Biochemist: What is the target, and where does the nanobody sit on it? These are the sequences.

Target: MSTMITLEQIQQALDAADEITPRTAKLRPSAVLVPLIQKANGLHILLTQRSEHLRHHAGQISFPGGSMDDTDNDLVHTALRETEEEVGIPQTDIEVLGKLPLQPTGSGFLIQPVVGILPDNVELVLCQDEVSSAFEAPLDFMFNPDNQIHSYREYGGKNYSIYSIPYDGWNIWGATANIIVKFSQLINHSAYIDKL

Starting nanobody, numbered sequentially along the chain: EVQLVESGGGVVQPGGSLRLSCAASGFNLDEYFMSWVRQAPGKGPEWVSSISEFLGLRLYADSVKGRFTISRDNSKNTLYLQMNSLRPEDTALYYCARDRLGRRKLRYDYSSQGTLVTVSS

Backbone model:
Amino acid sequence: MSTMITLEQIQQALDAADEITPRTAKLRPSAVLVPLIQKANGLHILLTQRSEHLRHHAGQISFPGGSMDDTDNDLVHTALRETEEEVGIPQTDIEVLGKLPLQPTGSGFLIQPVVGILPDNVELVLCQDEVSSAFEAPLDFMFNPDNQIHSYREYGGKNYSIYSIPYDGWNIWGATANIIVKFSQLINHSAYIDKL
Amino acid sequence: EVQLVESGGGVVQPGGSLRLSCAASGFNLDEYFMSWVRQAPGKGPEWVSSISEFLGLRLYADSVKGRFTISRDNSKNTLYLQMNSLRPEDTALYYCARDRLGRRKLRYDYSSQGTLVTVSS
């Protein structure tokens, strides 16, 4: 790892990508914000710990987000609305850079990850019913393949990749880890082709 | 043994179309990040397009976006590049390459020998 990941690299990679629309089972639409914060020592990503009182995925590390509702114009609006509700960041303060590929879940949801930039001086107001804590993790760490624990599970004659990312006593896994790994692979590919 | 064998090059007038094929053996295409790369005479390699099953993405260089389409046929273990609206600056040796997802300094571990595409009036 010879250079820090920059917003310019991220924007270029997101602009270049064309998503293949998946032909998956009918899953319920949802969205998350992948929230980036520029710090003096590099980009960081905001993650939340879900409240222990929630019906689904209680206590897990996740991105802010939730199900699409009738007030949403699209899944970007879903990501921004849920982020404001959960961690108190006004939607107008978030700059959307682009989308990552849709992420299916075992819980019946299809997640649209939306990459956005938070203000430098963001202050969080956590919704205690939904979020018990929040933390920021260095993007360099999350995107380093050496920190991404990879395994396979066989199901129905097919192998599925499973990832986890241990960080500072937290364990990021499931759909959240998959989104981070896919984001890292897109960025690493973009950086490689620039050096050709 | 891993092999990549490409075909479909030739001479075509500006505005024309060609379809390149890259047959893979010794591995399954859907397990890798696969790329098309081109090299014009006297120039270095230029990345053209990539496809990944894991990411669920097709990626294109700005110079070919809207004109070229990458695809694969898993039943034939074959990668394709459909090239439309060809321009003289698309003239190059085209080859396919396999990427091992960021695990080494050299990302492409296998590549085909290449097929020449010439666009001239």

Structural biologist: It is a NUDIX hydrolase from Kangiellaceae. The site combines a helical stretch, including target K182, Q185, L186, H189 and Y192, with the target loop from A17 to I20. Every structure and outcome here is a computed prediction rather than a measurement.

Biochemist: How does the nanobody substitution L57R compare with the start?

Structural biologist: It is predicted to be severely damaging. Binder L57 rests against target A17, E19 and P101, whereas the mutant cannot be placed reliably. A long, charged side chain probably suits this partly nonpolar spot poorly, despite the nearby glutamate.

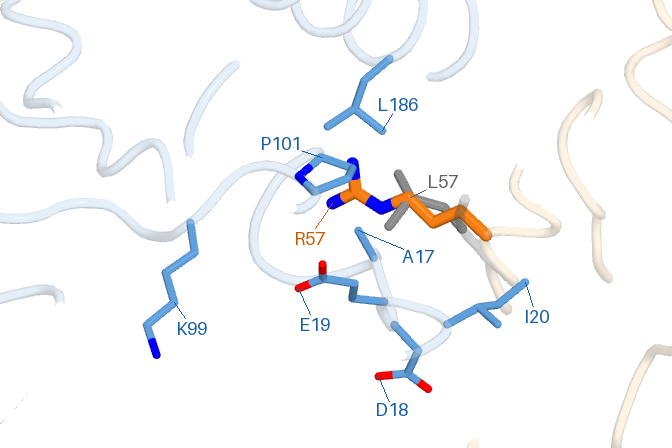
L57R laid onto the earlier pose near target A17, E19 and P101, with the old side chain gray, the new one orange and target residues blue. These views use one predicted model apiece and draw its polar contacts as dashes; only those that persist from model to model count as bonds in the text.

Biochemist: What about F54P?

Structural biologist: That mutant is expected to be a weaker binder. The binder's ring lies against target Y163, V181, K182 and Q185; with proline, the binding mode is uncertain. Losing that broad surface and constraining the backbone could both contribute.

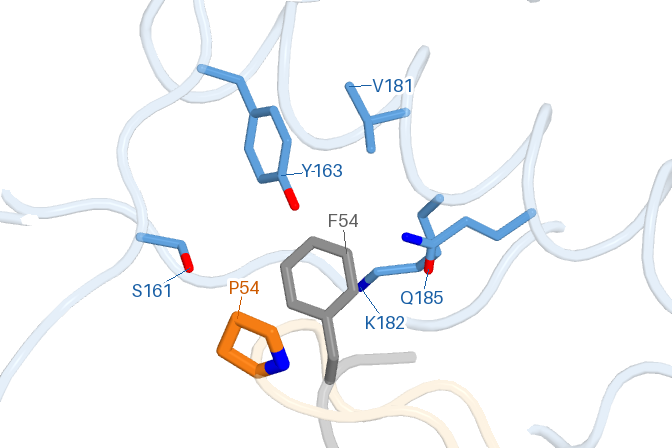
F54P beside target Y163, V181, K182 and Q185.

Biochemist: And Y108V?

Structural biologist: It is predicted to be tolerated, so the start remains the running best. Valine meets target Y192 as tyrosine does, although binder W47 loses contact with target H189. A smaller nonpolar group apparently suffices to match tyrosine.

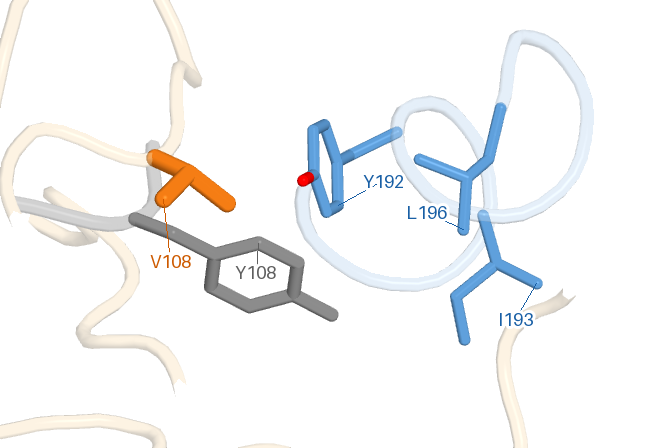
Y108V with target Y192, I193 and L196.

Biochemist: What does R58T do?

Structural biologist: A much weaker binder is expected. Binder R58 makes a backbone-to-backbone hydrogen bond with target D18 and leans on target I20, while the mutant has no dependable placement. Threonine could in principle keep that bond, so its shorter reach or branched shape may be responsible.

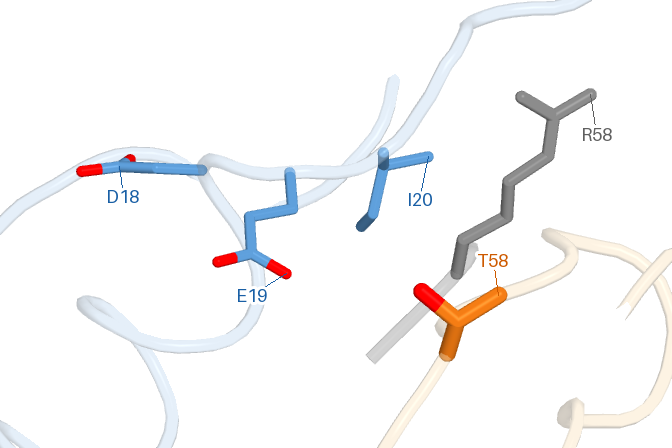
R58T alongside target D18, E19 and I20.

Biochemist: How does Y108F fare?

Structural biologist: It is predicted to be highly advantageous, and becomes the running best. Binder F108 keeps the contact with target Y192, adds a backbone hydrogen bond to it and reaches target L196. Target H189 also gains a hydrogen bond and packing from binder D99, while losing binder W47 and L59. Since valine only matches tyrosine, the benefit seems to come from keeping the ring while shedding its polar hydroxyl.

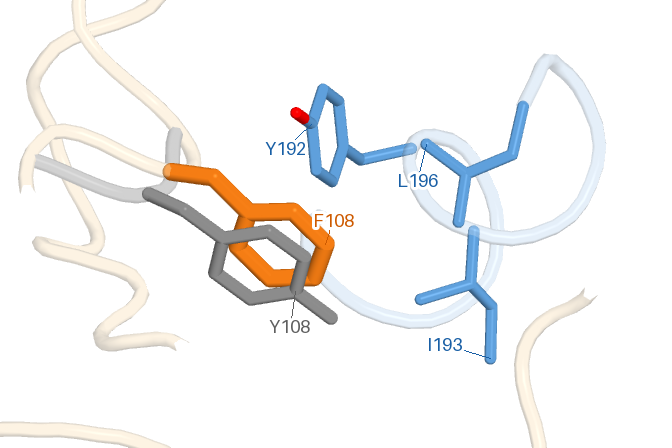
Y108F with target Y192, I193 and L196.

Biochemist: With F108 in place, what about S52V?

Structural biologist: The prediction is that it is very damaging. Binder S52 only grazes target I20, so its contacts do not explain why the mutant's position becomes uncertain. The binder's own loop may need a small or polar residue here.

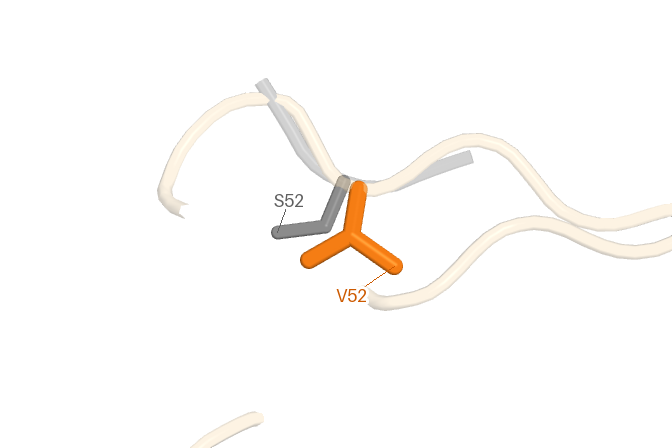
S52V, with no target residue close enough to be drawn.

Biochemist: And R107G?

Structural biologist: This mutant is expected to be a stronger binder, so G107 joins F108 in the running best. Arginine lies against target Y192, which glycine scarcely reaches, and binder F108 loses its backbone hydrogen bond to that tyrosine. Removing the side chain may let the loop settle more comfortably, and the bond appears dispensable.

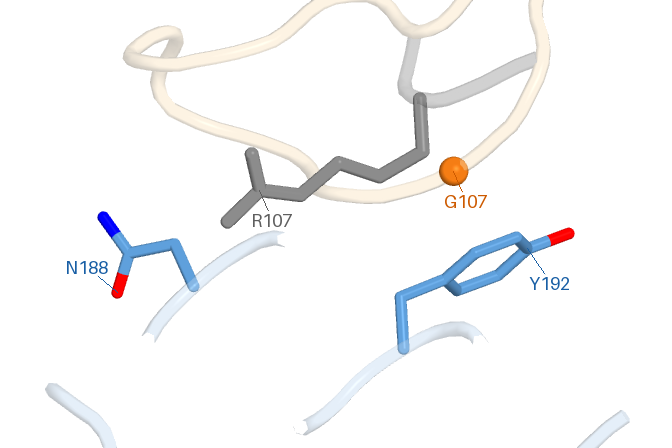
R107G near target N188 and Y192.

Biochemist: What happens with L55Y?

Structural biologist: It is predicted to be strongly damaging. Binder L55 nestles against target K182, Q185 and L186, and no convincing arrangement emerges with tyrosine. The ring is plausibly too bulky for this part of the helix.

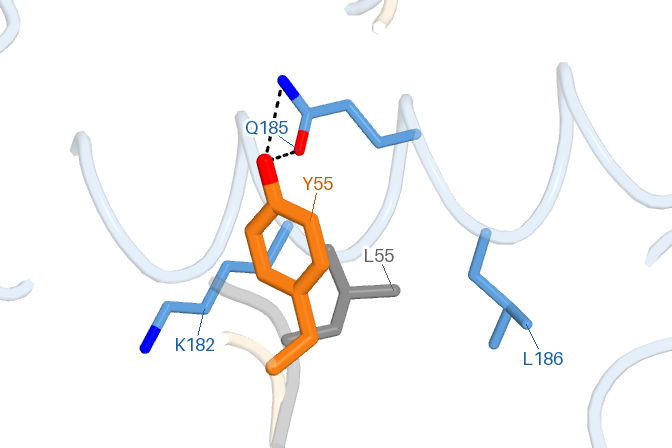
L55Y beside target K182, Q185 and L186.

Biochemist: How about R104H?

Structural biologist: Predicted binding is essentially unchanged, and the running best keeps arginine. Binder R104 forms a salt bridge with target D146, whereas histidine makes no lasting contact. That bridge seems to add little, as is common when water competes for the charges.

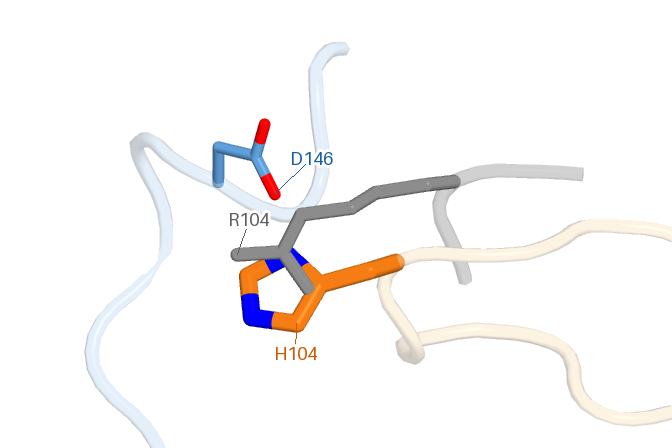
R104H with target D146.

Biochemist: What does L55F give?

Structural biologist: It is expected to be a far weaker binder. Phenylalanine touches target K182, Q185 and L186 just as leucine does, but neighboring binder F54 loses target V181 and Q185. Together with L55Y, this suggests that an aromatic ring here crowds the interface, with or without a hydroxyl.

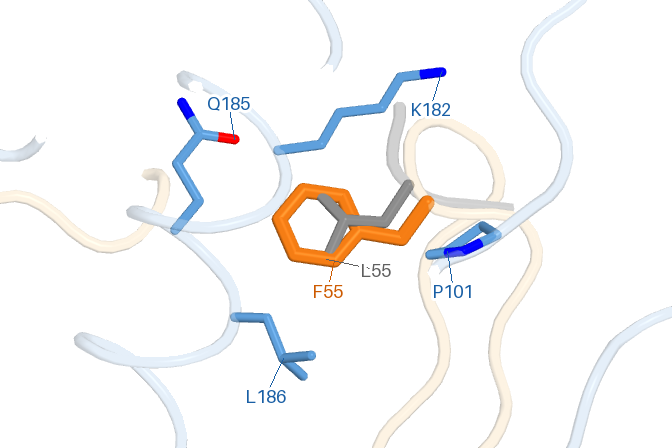
L55F among target P101, K182, Q185 and L186.

Biochemist: And G102R?

Structural biologist: The substitution is predicted to be tolerated, but is not carried forward. Glycine brushes target P145, while arginine lies against target H150. The added contact brings no evident gain, perhaps because ordering a flexible side chain has its own cost.

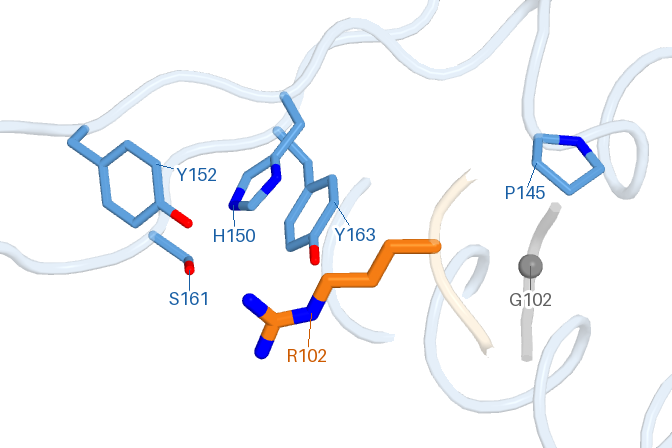
G102R near target P145, H150 and Y152.

Biochemist: What is the effect of S50H?

Structural biologist: It is predicted to be severely damaging. Binder S50 sits against target H189 and hydrogen-bonds to it; with histidine, the complex is poorly defined. There is probably room for a small hydroxyl here but not for another ring.

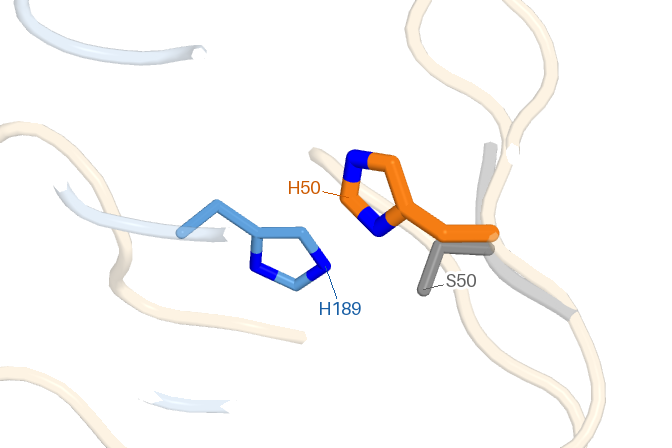
S50H beside target H189.

Biochemist: How does G107N compare?

Structural biologist: Expect a much weaker binder than the running best. Asparagine makes fuller contact with target Y192 than glycine does, and binder F108 regains its backbone hydrogen bond. Arginine shares both features and also trails glycine, so a side chain here may impose strain that outweighs those contacts.

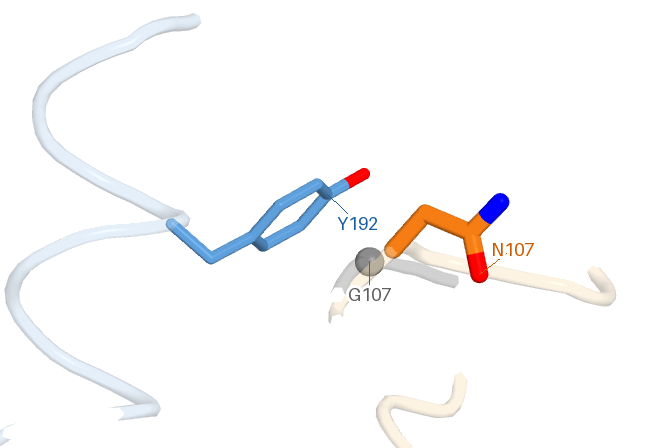
G107N with target Y192.

Biochemist: What about L57V?

Structural biologist: It is predicted to be advantageous and enters the running best. Leucine contacts target A17, E19, P101 and L186, while valine keeps only A17 and P101. Given the arginine result, a compact nonpolar group seems the better fit between those loop residues.

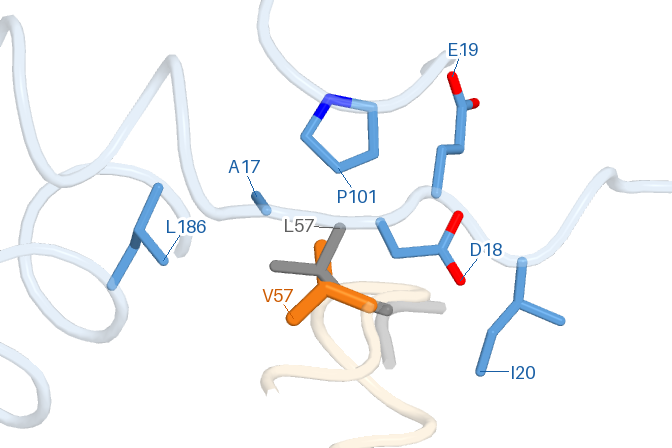
L57V among target A17, E19, P101 and L186.

Biochemist: And F33H?

Structural biologist: A far weaker binder is predicted. Binder F33 rests against target H189, and the mutant cannot be positioned with confidence. A smaller, more polar ring probably covers that histidine less well.

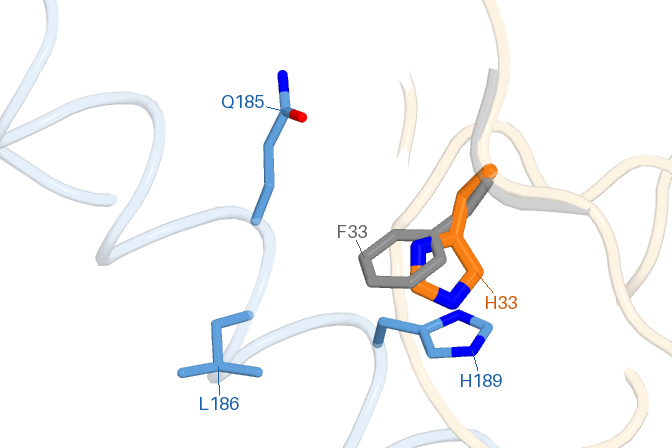
F33H laid onto the earlier pose, near target Q185, L186 and H189.

Biochemist: Which design comes out best overall?

Structural biologist: The one carrying L57V, R107G and Y108F, which is expected to be a much stronger binder than the start.

Its sequence: EVQLVESGGGVVQPGGSLRLSCAASGFNLDEYFMSWVRQAPGKGPEWVSSISEFLGVRLYADSVKGRFTISRDNSKNTLYLQMNSLRPEDTALYYCARDRLGRRKLGFDYSSQGTLVTVSS

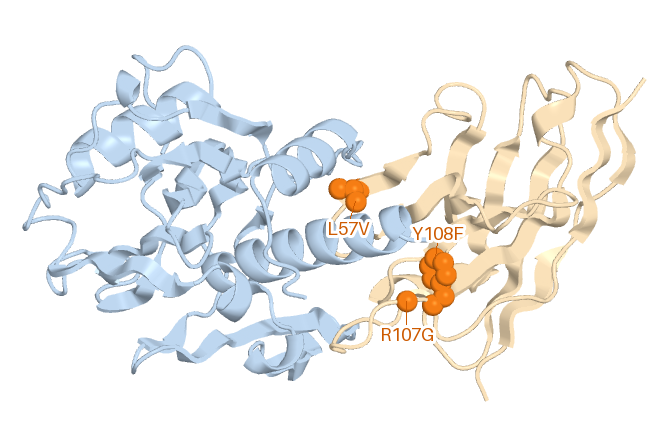
The whole final complex, with the target pale blue, the binder pale orange and side chains that differ from the start as orange spheres.

Biochemist: So what does this target want from a binder?

Structural biologist: Along the target helix, the predictions favor nonpolar side chains of well-matched size: binder F54 against V181 and K182, L55 against L186, and F108 against Y192 and nearby L196. Around target H189 they favor a phenyl ring at binder position 33 and a small hydrogen-bonding serine at 50, with binder D99 supplying another bond.

At the target loop, binder G56 and R58 pair with the backbone of I20 and D18. The predictions prefer arginine to threonine at binder position 58, compact valine at 57 and, elsewhere, glycine at 107. Binder positions 102 and 104 appear more forgiving.

On the binder, they argue against aromatic rings at 55, histidine at 33 or 50, valine at 52, proline at 54, arginine at 57 and asparagine at 107. Overall, they favor a comfortable fit over simply adding contacts.